The target was a bacterial rubrerythrin diiron-binding domain-containing protein.

Target sequence: MTLTQKETGLLKDLKGQEQLCIEKYRKYAAEAKSDQLRNLFNNIASVEEKHLTWVTDMMNGKDVATTSEIHADNQNCTAFSYPDEDSRQKDAFFCRDLLATEKHASSLYDVSVFEFTSPTARKTLNRIQSDEQQHGEQLYAYMKANNMYS

Starting minibinder: RRRRLTADERDEVLEEVMEIFERGGRAEAYRKAIEYLRENSPELLEVFREFARRYYRERGLDPSPLDQ

In silico complex, binder last:
């Protein structure tokens, strides 16, 4: 697949966004008090690493064959019994920051998807964007279950 | 509350809107693409309008008809 200069620039921006997302999710997973939240952050980071691979492959001119769409397995979130309010507020901050990050990432993919001429490229970017929206829903579900969203 | 499209449904919307936009005459293609998005994925309308303005600008076309 031959990329235009604009398409290459967009992929570089998307790659940087994916790298930041992975870094934040892994950092916050290591600091999270709740086991449920730590597992959620690490699971999302693994999906983001797959997205980084897809974006990097596109930058190298490869056709990315997306596998079967990642199913939205809605895990029921349960309230975690936080030992103190400070730890709950720290986990709440992680969730708020990552939710904002997910909203920004989703917007970048929405803008980028129209700019590509390859239908295969658009499909790949759309699949990533759909995953970003699901990550936001998972964060929201955890926050709701733990009274972190007023 | 609007139902969220599945990834497959969103793929179909994106490909159809781009086909409509790329195949028609400029103003007619834009109008048809907007009508399609309004019915199928209204949350993409403003994103598509901004893309269409950039598309016209990069090709030296007057984007003012897109503001209707």
């Amino acid at each position: 697949m031959t990329l235009t200069q604009k398409e290459t620039g967009l992929l570089k921006d998307l790659k940087g966004q994916e790298q930041l997302c992975i870094e934040k999710y892994r950092k916050y997973a290591a600091e999270a008090k709740s086991d449920q939240l730590r597992n959620l952050f690490n699971n999302i980071a693994s999906v983001e690493e797959k997205h980084l691979t897809w974006v990097t492959d596109m930058m190298n001119g490869k056709d990315v064959a997306t596998t079967s769409e990642i199913h939205a397995d809605n895990q029921n979130c349960t309230a975690f019994s936080y030992p103190d309010e400070d730890s709950r507020q720290k986990d709440a901050f992680f969730c708020r920051d990552l939710l904002a990050t997910e909203k920004h990432a989703s917007s970048l993919y929405d803008v980028s998807v129209f700019e590509f001429t390859s239908p295969t490229a658009r499909k790949t970017l759309n699949r990533i964007q759909s995953d970003e929206q699901q990550h936001g829903e998972q964060l929201y579900a955890y926050m709701k279950a733990n009274n972190m969203y007023s | 509350r609007r139902r969220r499209l599945t990834a497959d449904e969103r793929d179909e919307v994106l490909e159809e809107v781009m086909e409509i936009f790329e195949r028609g005459g400029r103003a007619e293609a834009y109008r048809k693409a907007i009508e399609y998005l309004r019915e199928n994925s209204p949350e993409l309308l403003e994103v598509f309008r901004e893309f269409a303005r950039r598309y016209y600008r990069e090709r030296g076309l007057d984007p003012s008809p897109l503001d209707q």

Nobody measured binding here; every structure and outcome came from computational prediction.

We began with threonine in place of the binder's Asp11, leucine in place of Met18 and valine in place of Phe51. On the target, Asp11 had touched Lys123, hydrogen-bonded to Asn126 and formed a salt bridge with Arg127; Met18 had rested on Phe114 and Arg122, and Phe51 on Phe114 and Glu115. The variant was predicted to bind worse than the starting design, which remained the reference, our best design so far. It could not be placed reliably, so the responsible mutation was unclear.

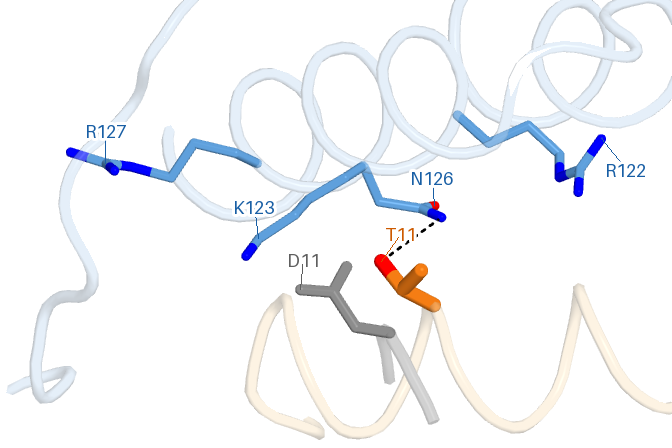
Threonine (orange) in place of Asp11 (gray), with target residues Arg122, Lys123, Asn126 and Arg127 in blue. Here and below, any dashes link polar atoms that lie close in one sampled model; only those that persist from model to model count as bonds in the text.

Step two put leucine in place of Arg10 and tryptophan in place of Phe51. Arg10 had made a salt bridge to the target's Asp110 and hydrogen bonds to Asn126 and Gln129, while Phe51 lay against Phe114. The pair was expected to reduce affinity. No dependable pose emerged, but a leucine side chain cannot make those polar bonds.

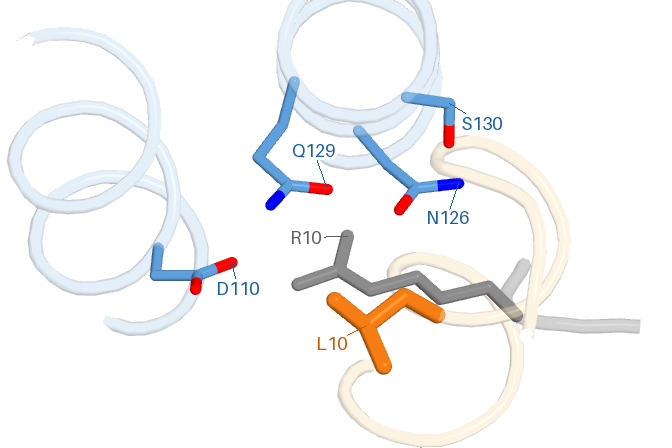
Leucine in place of Arg10, overlaid on the reference pose near target Asp110, Asn126 and Gln129.

Next came glutamate in place of Arg10 and asparagine in place of Asp11, the partners of the target's Asp110 and Arg127. Predicted binding was worse, and the placement uncertain. Glutamate may have been repelled by Asp110, and neutral asparagine could not keep a salt bridge.

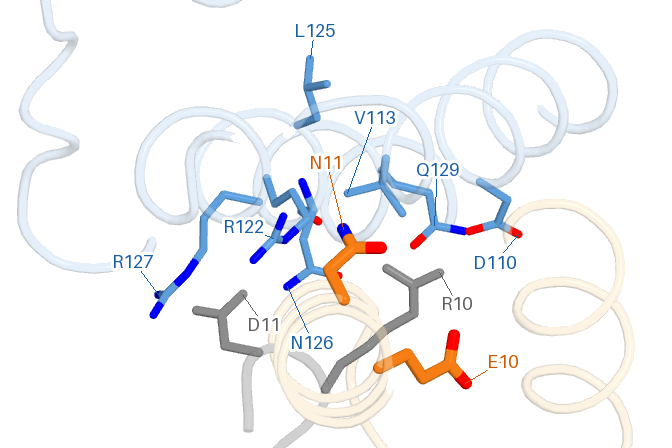
Glutamate and asparagine at positions 10 and 11, overlaid on the reference pose near target Asp110 and Arg127.

Step four combined asparagine in place of Ala7, histidine in place of Arg10 and tyrosine in place of Phe51. Ala7 had touched the target's Glu69 and Arg127, with a backbone hydrogen bond to Asn126; the other two had met Asp110 and Phe114. This design was predicted to bind worse and had no clear pose. Histidine, short and mostly neutral, was probably a poor substitute for arginine.

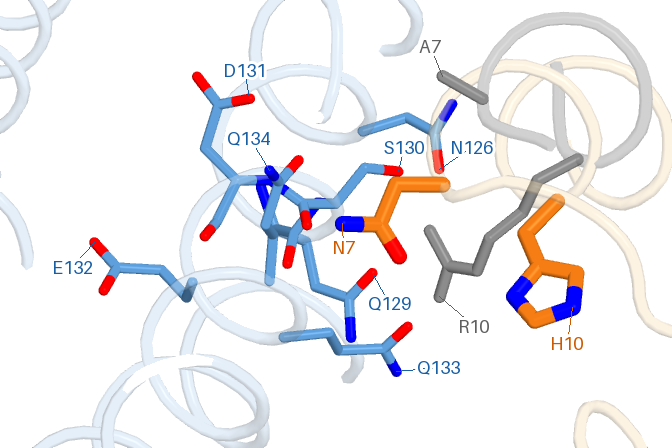
Asparagine and histidine at positions 7 and 10, overlaid on the reference pose near target Asn126 and Gln129.

Then came tyrosine in place of Asp11, histidine in place of Leu44 and aspartate in place of Glu58. Asp11 and Glu58 had paired with the target's Arg127 and Lys6, while Leu44 grazed Asp110. These mutations were expected to reduce affinity. Weakened salt bridges were a possible cause, though no trustworthy structure showed it.

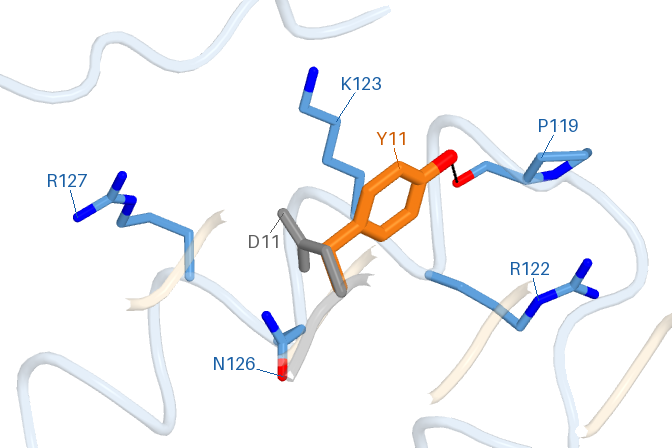
Tyrosine in place of Asp11, near target Lys123, Asn126 and Arg127.

Step six tried tyrosine in place of Ala7, histidine in place of Arg10 and tryptophan in place of Val47. Ala7 had sat against the target's Arg127, Arg10 against Asp110, and Val47 against Asp110 and Phe114. The variant was predicted to bind worse, with its position unresolved. The added rings may have crowded the interface.

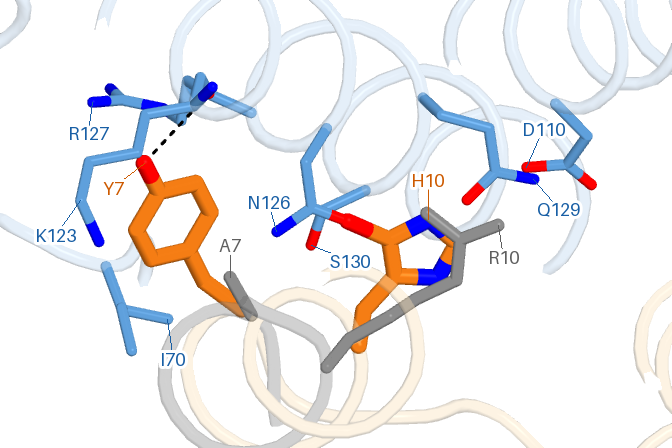
Tyrosine and histidine at positions 7 and 10, near target Asp110, Asn126 and Arg127.

Step seven put proline in place of Arg10, the partner of the target's Asp110, and alanine in place of Val17, which had only brushed Phe114. The pair was expected to reduce affinity and gave no reliable complex. Besides removing a charge, proline probably disturbed the binder's first helix.

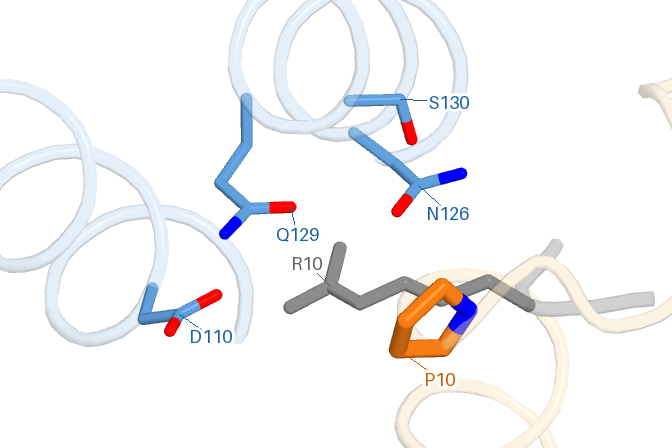
Proline in place of Arg10, overlaid on the reference pose near target Asp110, Asn126 and Gln129.

Step eight brought glutamine in place of Ala7 and aspartate in place of Glu15. Ala7 had contacted the target's Glu69, Asn126 and Arg127; Glu15 had touched Pro119 and paired with Arg122. This design was predicted to bind better and became the reference. Gln7 lay against the target's Arg127, and Asp15 paired with Lys123. The binder's Leu14 gained contact with Lys123 and its Val17 with Phe114, while Arg10 gave up Asp110 and Asn126 for a hydrogen bond to Ser130. The helix may have settled more favorably, but neither mutation could be credited alone.

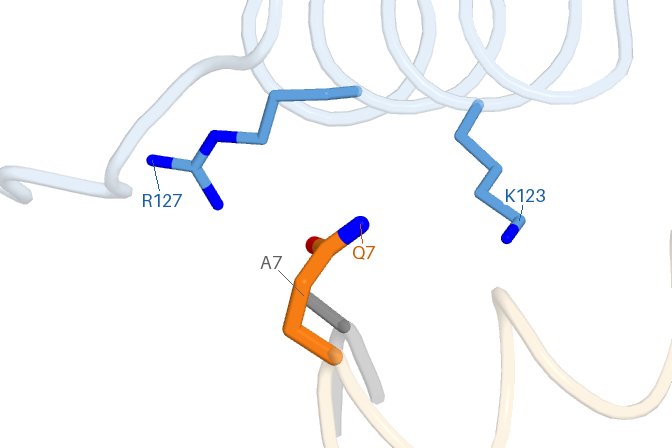
Glutamine in place of Ala7 near target Lys123 and Arg127, with the old binder overlaid on the new pose.

On that design came alanine in place of Gln7, threonine in place of Leu14 and tyrosine in place of Glu22. Gln7 had touched the target's Arg127, and Leu14 its Phe114, Lys123 and Asn126; Glu22 had no lasting partner. The trio was expected to enhance affinity and was carried forward. Ala7 kept the Arg127 contact, Tyr22 reached the target's Thr117, and Thr14 touched Phe114 while hydrogen-bonding to Asn126. Arg10 regained its salt bridge, although Asp15 lost its own. With both a methyl and a hydroxyl, threonine plausibly suited this border between nonpolar and polar surface.

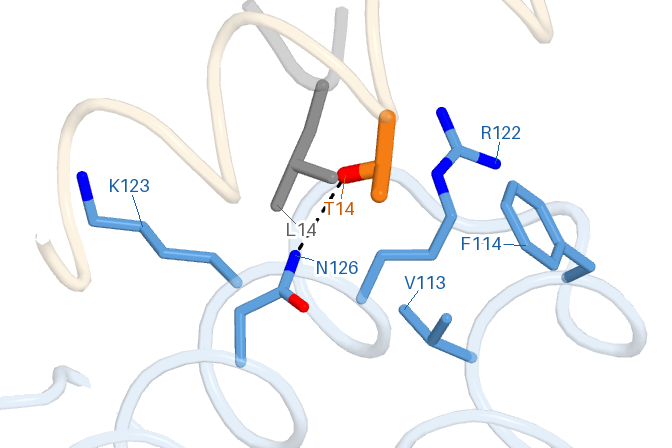
Threonine in place of Leu14, near target Phe114, Lys123 and Asn126.

Step ten put glycine in place of Met18, proline in place of Phe48 and threonine in place of Phe51, three residues that had pressed against the target's Phe114. Predicted binding was far worse, with no credible pose. The mutations likely stripped away hydrophobic packing, and glycine and proline both tend to destabilize helices.

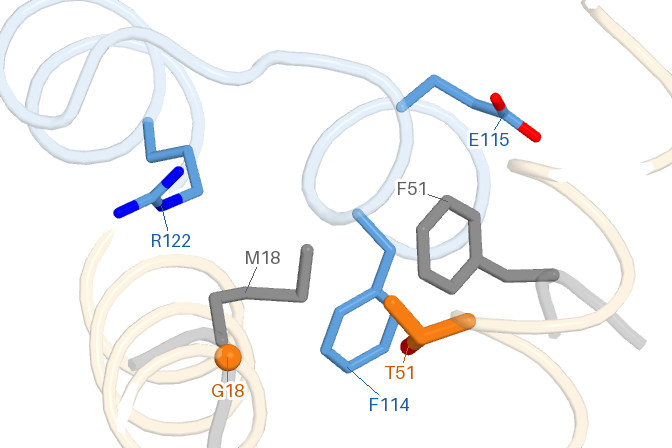
Glycine and threonine at positions 18 and 51, overlaid on the reference pose near target Phe114, Glu115 and Arg122.

Next were valine in place of Thr14 and leucine in place of Phe48. Both originals had touched the target's Phe114, and Thr14 had also bonded to Asn126. The pair was expected to reduce affinity sharply. The new contacts were unresolved, but losing the hydroxyl, the aromatic ring or both could have been responsible.

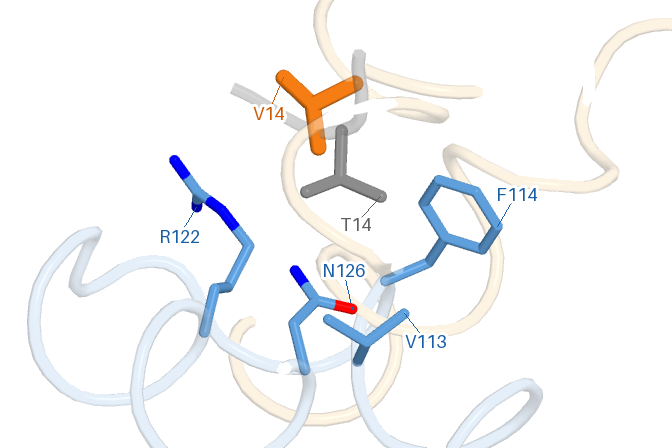
Valine in place of Thr14, overlaid on the reference pose near target Phe114 and Asn126.

Step twelve introduced threonine in place of Asp11, alanine in place of Val47 and arginine in place of Ser64. By then Asp11 touched only the target's Lys123; Val47 met Asp110, Val111 and Phe114, and Ser64 sat in a loop without a regular partner. The variant was predicted to bind better and became the reference. Thr11 kept Lys123 and added a hydrogen bond to Asn126, Ala47 let go of Phe114, and Arg64 stayed unengaged. The binder's Ala7 also gained a backbone hydrogen bond to the target's Glu69. The new bonds may have explained the gain.

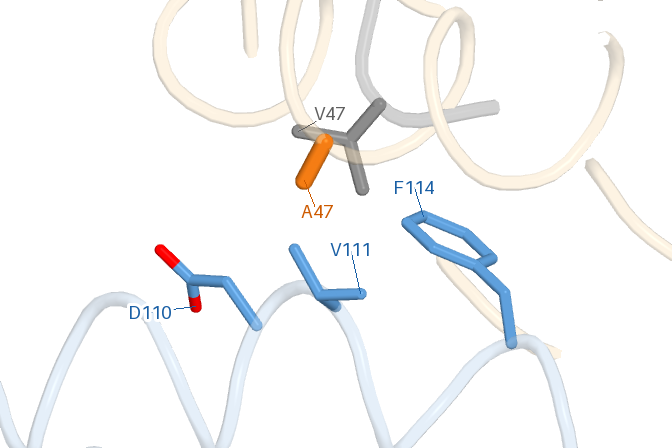
Alanine in place of Val47, near target Asp110, Val111 and Phe114.

Step thirteen put leucine in place of Met18, which had touched the target's Phe114, and isoleucine in place of Glu50, which had scarcely reached Val111. Together they were expected to enhance affinity, and both entered the reference. Leu18 contacted Phe114 and Arg122, Ile50 settled on Val111, and the binder's Val17 met Phe114. Fuller nonpolar packing was the likely reason. Two mutations from step one had now been accepted, casting suspicion on its valine at position 51, although the surrounding sequence differed.

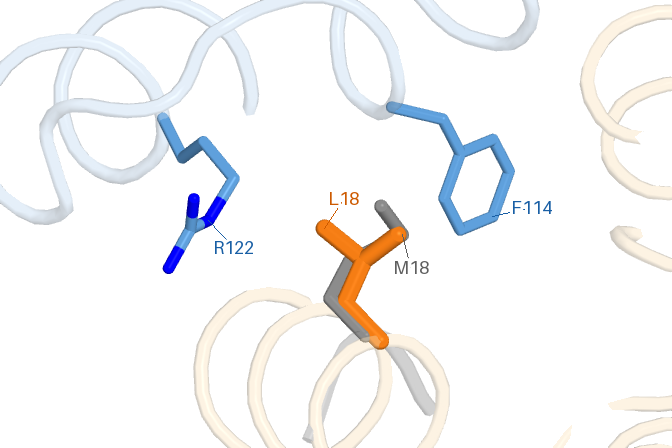
Leucine in place of Met18, near target Phe114 and Arg122.

Then came histidine in place of Arg10, tyrosine in place of Thr11 and valine in place of Ile50. Arg10 had engaged the target's Asp110, Asn126 and Gln129, Thr11 its Lys123 and Asn126, and Ile50 its Val111. This design was predicted to bind far worse. His10 kept Asn126 and Gln129 but lacked the salt bridge, Tyr11 lay across Pro119, Arg122 and Lys123, and Val50 still touched Val111. Neither position 11 nor Thr14 now hydrogen-bonded to Asn126, so extra packing apparently failed to repay the lost polar bonds.

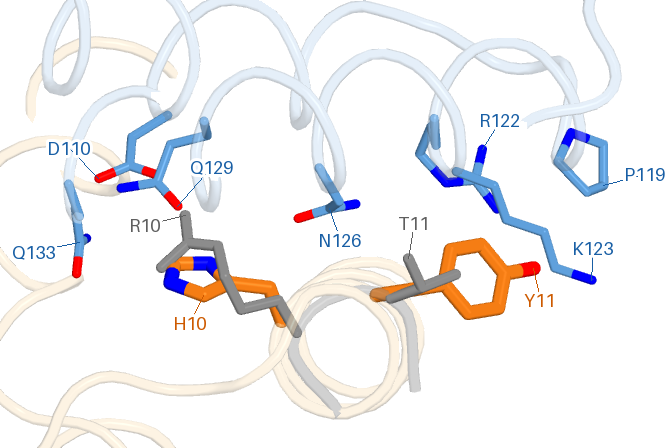
Histidine and tyrosine at positions 10 and 11, near target Asp110, Lys123 and Asn126.

Step fifteen put methionine in place of Arg10 and tyrosine in place of Phe51, changing the partner of the target's Asp110 and the ring beside its Phe114 and Glu115. The pair was expected to reduce affinity greatly. The binder shifted, and neither new residue held a consistent contact. The missing charge or the added hydroxyl may have unseated it.

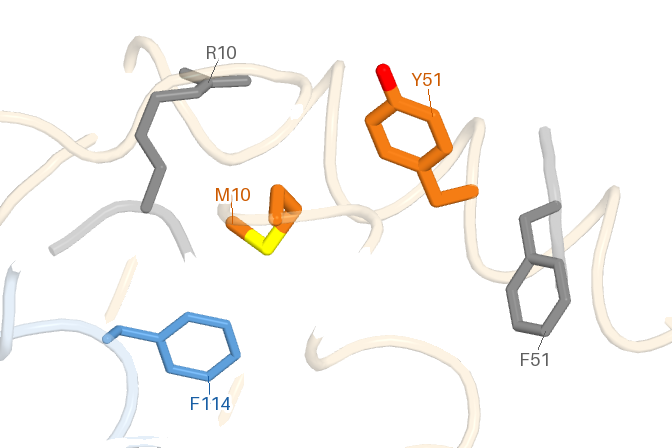
Methionine and tyrosine at positions 10 and 51, with target Phe114 and the old binder overlaid on the new pose.

Step sixteen paired histidine in place of Arg10 with tyrosine in place of Ala47. Both originals had contacted the target's Asp110, and Ala47 also Val111. Binding was predicted to be far worse. Tyr47 spread over Ser107, Asp110, Val111 and Phe114, while His10 held only Asn126. The binder's Arg4 lost the target's Ser130 and Gln133, and Ala7 lost Glu69. Again, added bulk seemed a poor exchange for polar contacts.

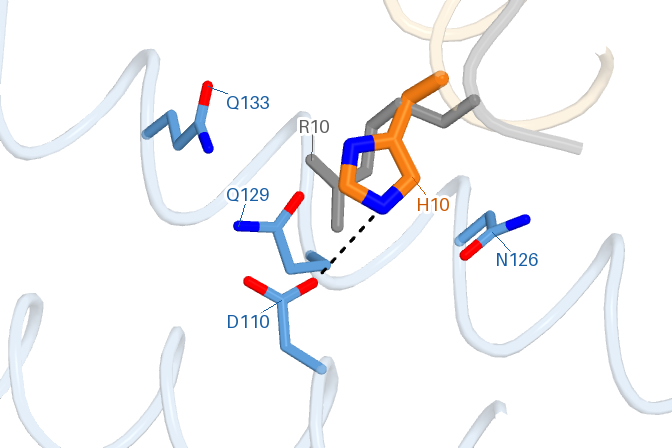
Histidine in place of Arg10, near target Asp110, Asn126 and Gln129.

Next came asparagine in place of Arg4 and threonine in place of Arg10. From its loop, Arg4 had hydrogen-bonded to the target's Ser130, touched Gln133 and paired with Glu137, as Arg10 had with Asp110. The mutations were expected to reduce affinity substantially, and no convincing pose remained. Short, neutral side chains presumably forfeited both salt bridges.

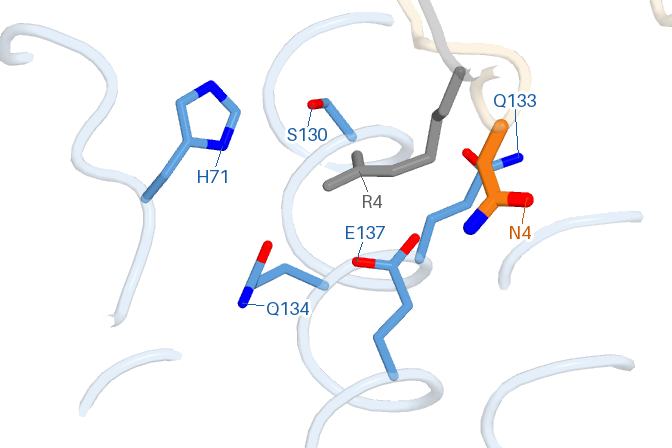
Asparagine in place of Arg4, overlaid on the reference pose near target Ser130, Gln133 and Glu137.

Step eighteen tried glutamine in place of Thr11, which had met the target's Lys123 and Asn126, and asparagine in place of Ala47, which had met Asp110 and Val111. The variant was predicted to bind worse. Gln11 kept Lys123 but lost the hydrogen bond to Asn126, and Asn47 retained both neighbors. The binder's Leu44 left Asp110, and its Glu58 approached the target's like-charged Glu115. The lost contacts and that repulsion may each have contributed.

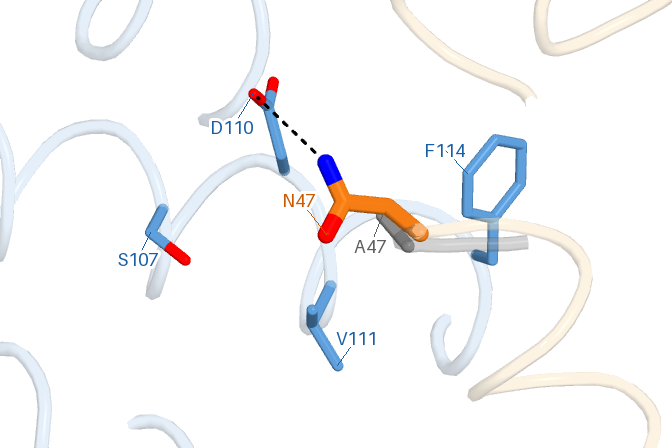
Asparagine in place of Ala47, near target Asp110, Val111 and Phe114.

Step nineteen put isoleucine in place of Leu5, alanine in place of Asp8 and glutamate in place of Arg54. Leu5 and Asp8 had only skimmed the target's Ser130 and Lys123, whereas Arg54 had formed a salt bridge with Glu115. Predicted binding was far worse, and the binder could not be positioned with confidence. Turning attraction to Glu115 into repulsion was the likeliest cause.

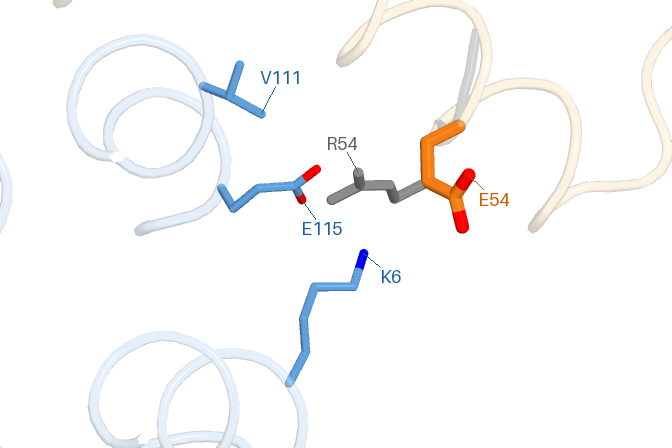
Glutamate in place of Arg54, overlaid on the reference pose near target Lys6, Val111 and Glu115.

The best design was therefore the one from step thirteen, predicted to bind far better than the start and with a confidently modelled interface. It carried Thr11, Thr14, Asp15, Leu18, Tyr22, Ala47, Ile50 and Arg64, with position 7 back at alanine.

Final sequence: RRRRLTADERTEVTDEVLEIFYRGGRAEAYRKAIEYLRENSPELLEAFRIFARRYYRERGLDPRPLDQ

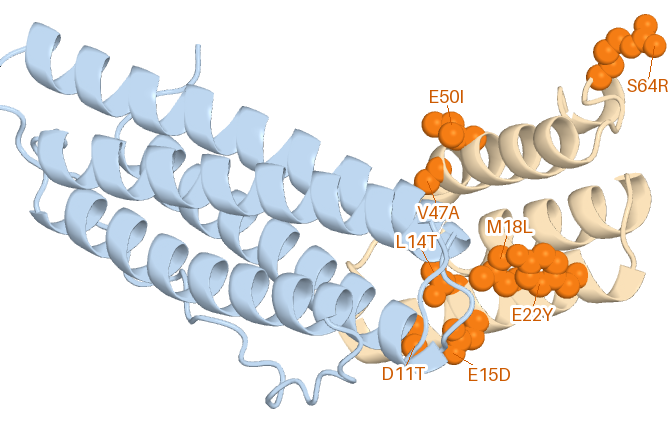
The final complex, with the target pale blue, the binder pale orange and side chains changed from the start as orange spheres.

So what did this target want? The predictions favored nonpolar cover for its Phe114 and Val111: the binder's Val17, Leu18, Phe48 and Phe51 around the former, and a small Ala47 with Ile50 against the latter. Alongside, they favored compact hydrogen-bonding residues, Thr11 and Thr14, facing the target's Asn126. Complementary charges completed the interface, with the binder's Arg4, Arg10, Asp15, Arg54 and Glu58 meeting the target's Glu137, Asp110, Arg122, Glu115 and Lys6, respectively.

Because mutations always came in groups, individual roles remained inferences. Still, every variant that replaced the binder's Arg10, Phe48 or Phe51 was predicted to bind worse. The predictions also argued against reversed charges at salt bridges, proline or glycine in the contacting helices, and bulky rings at binder positions 11 and 47.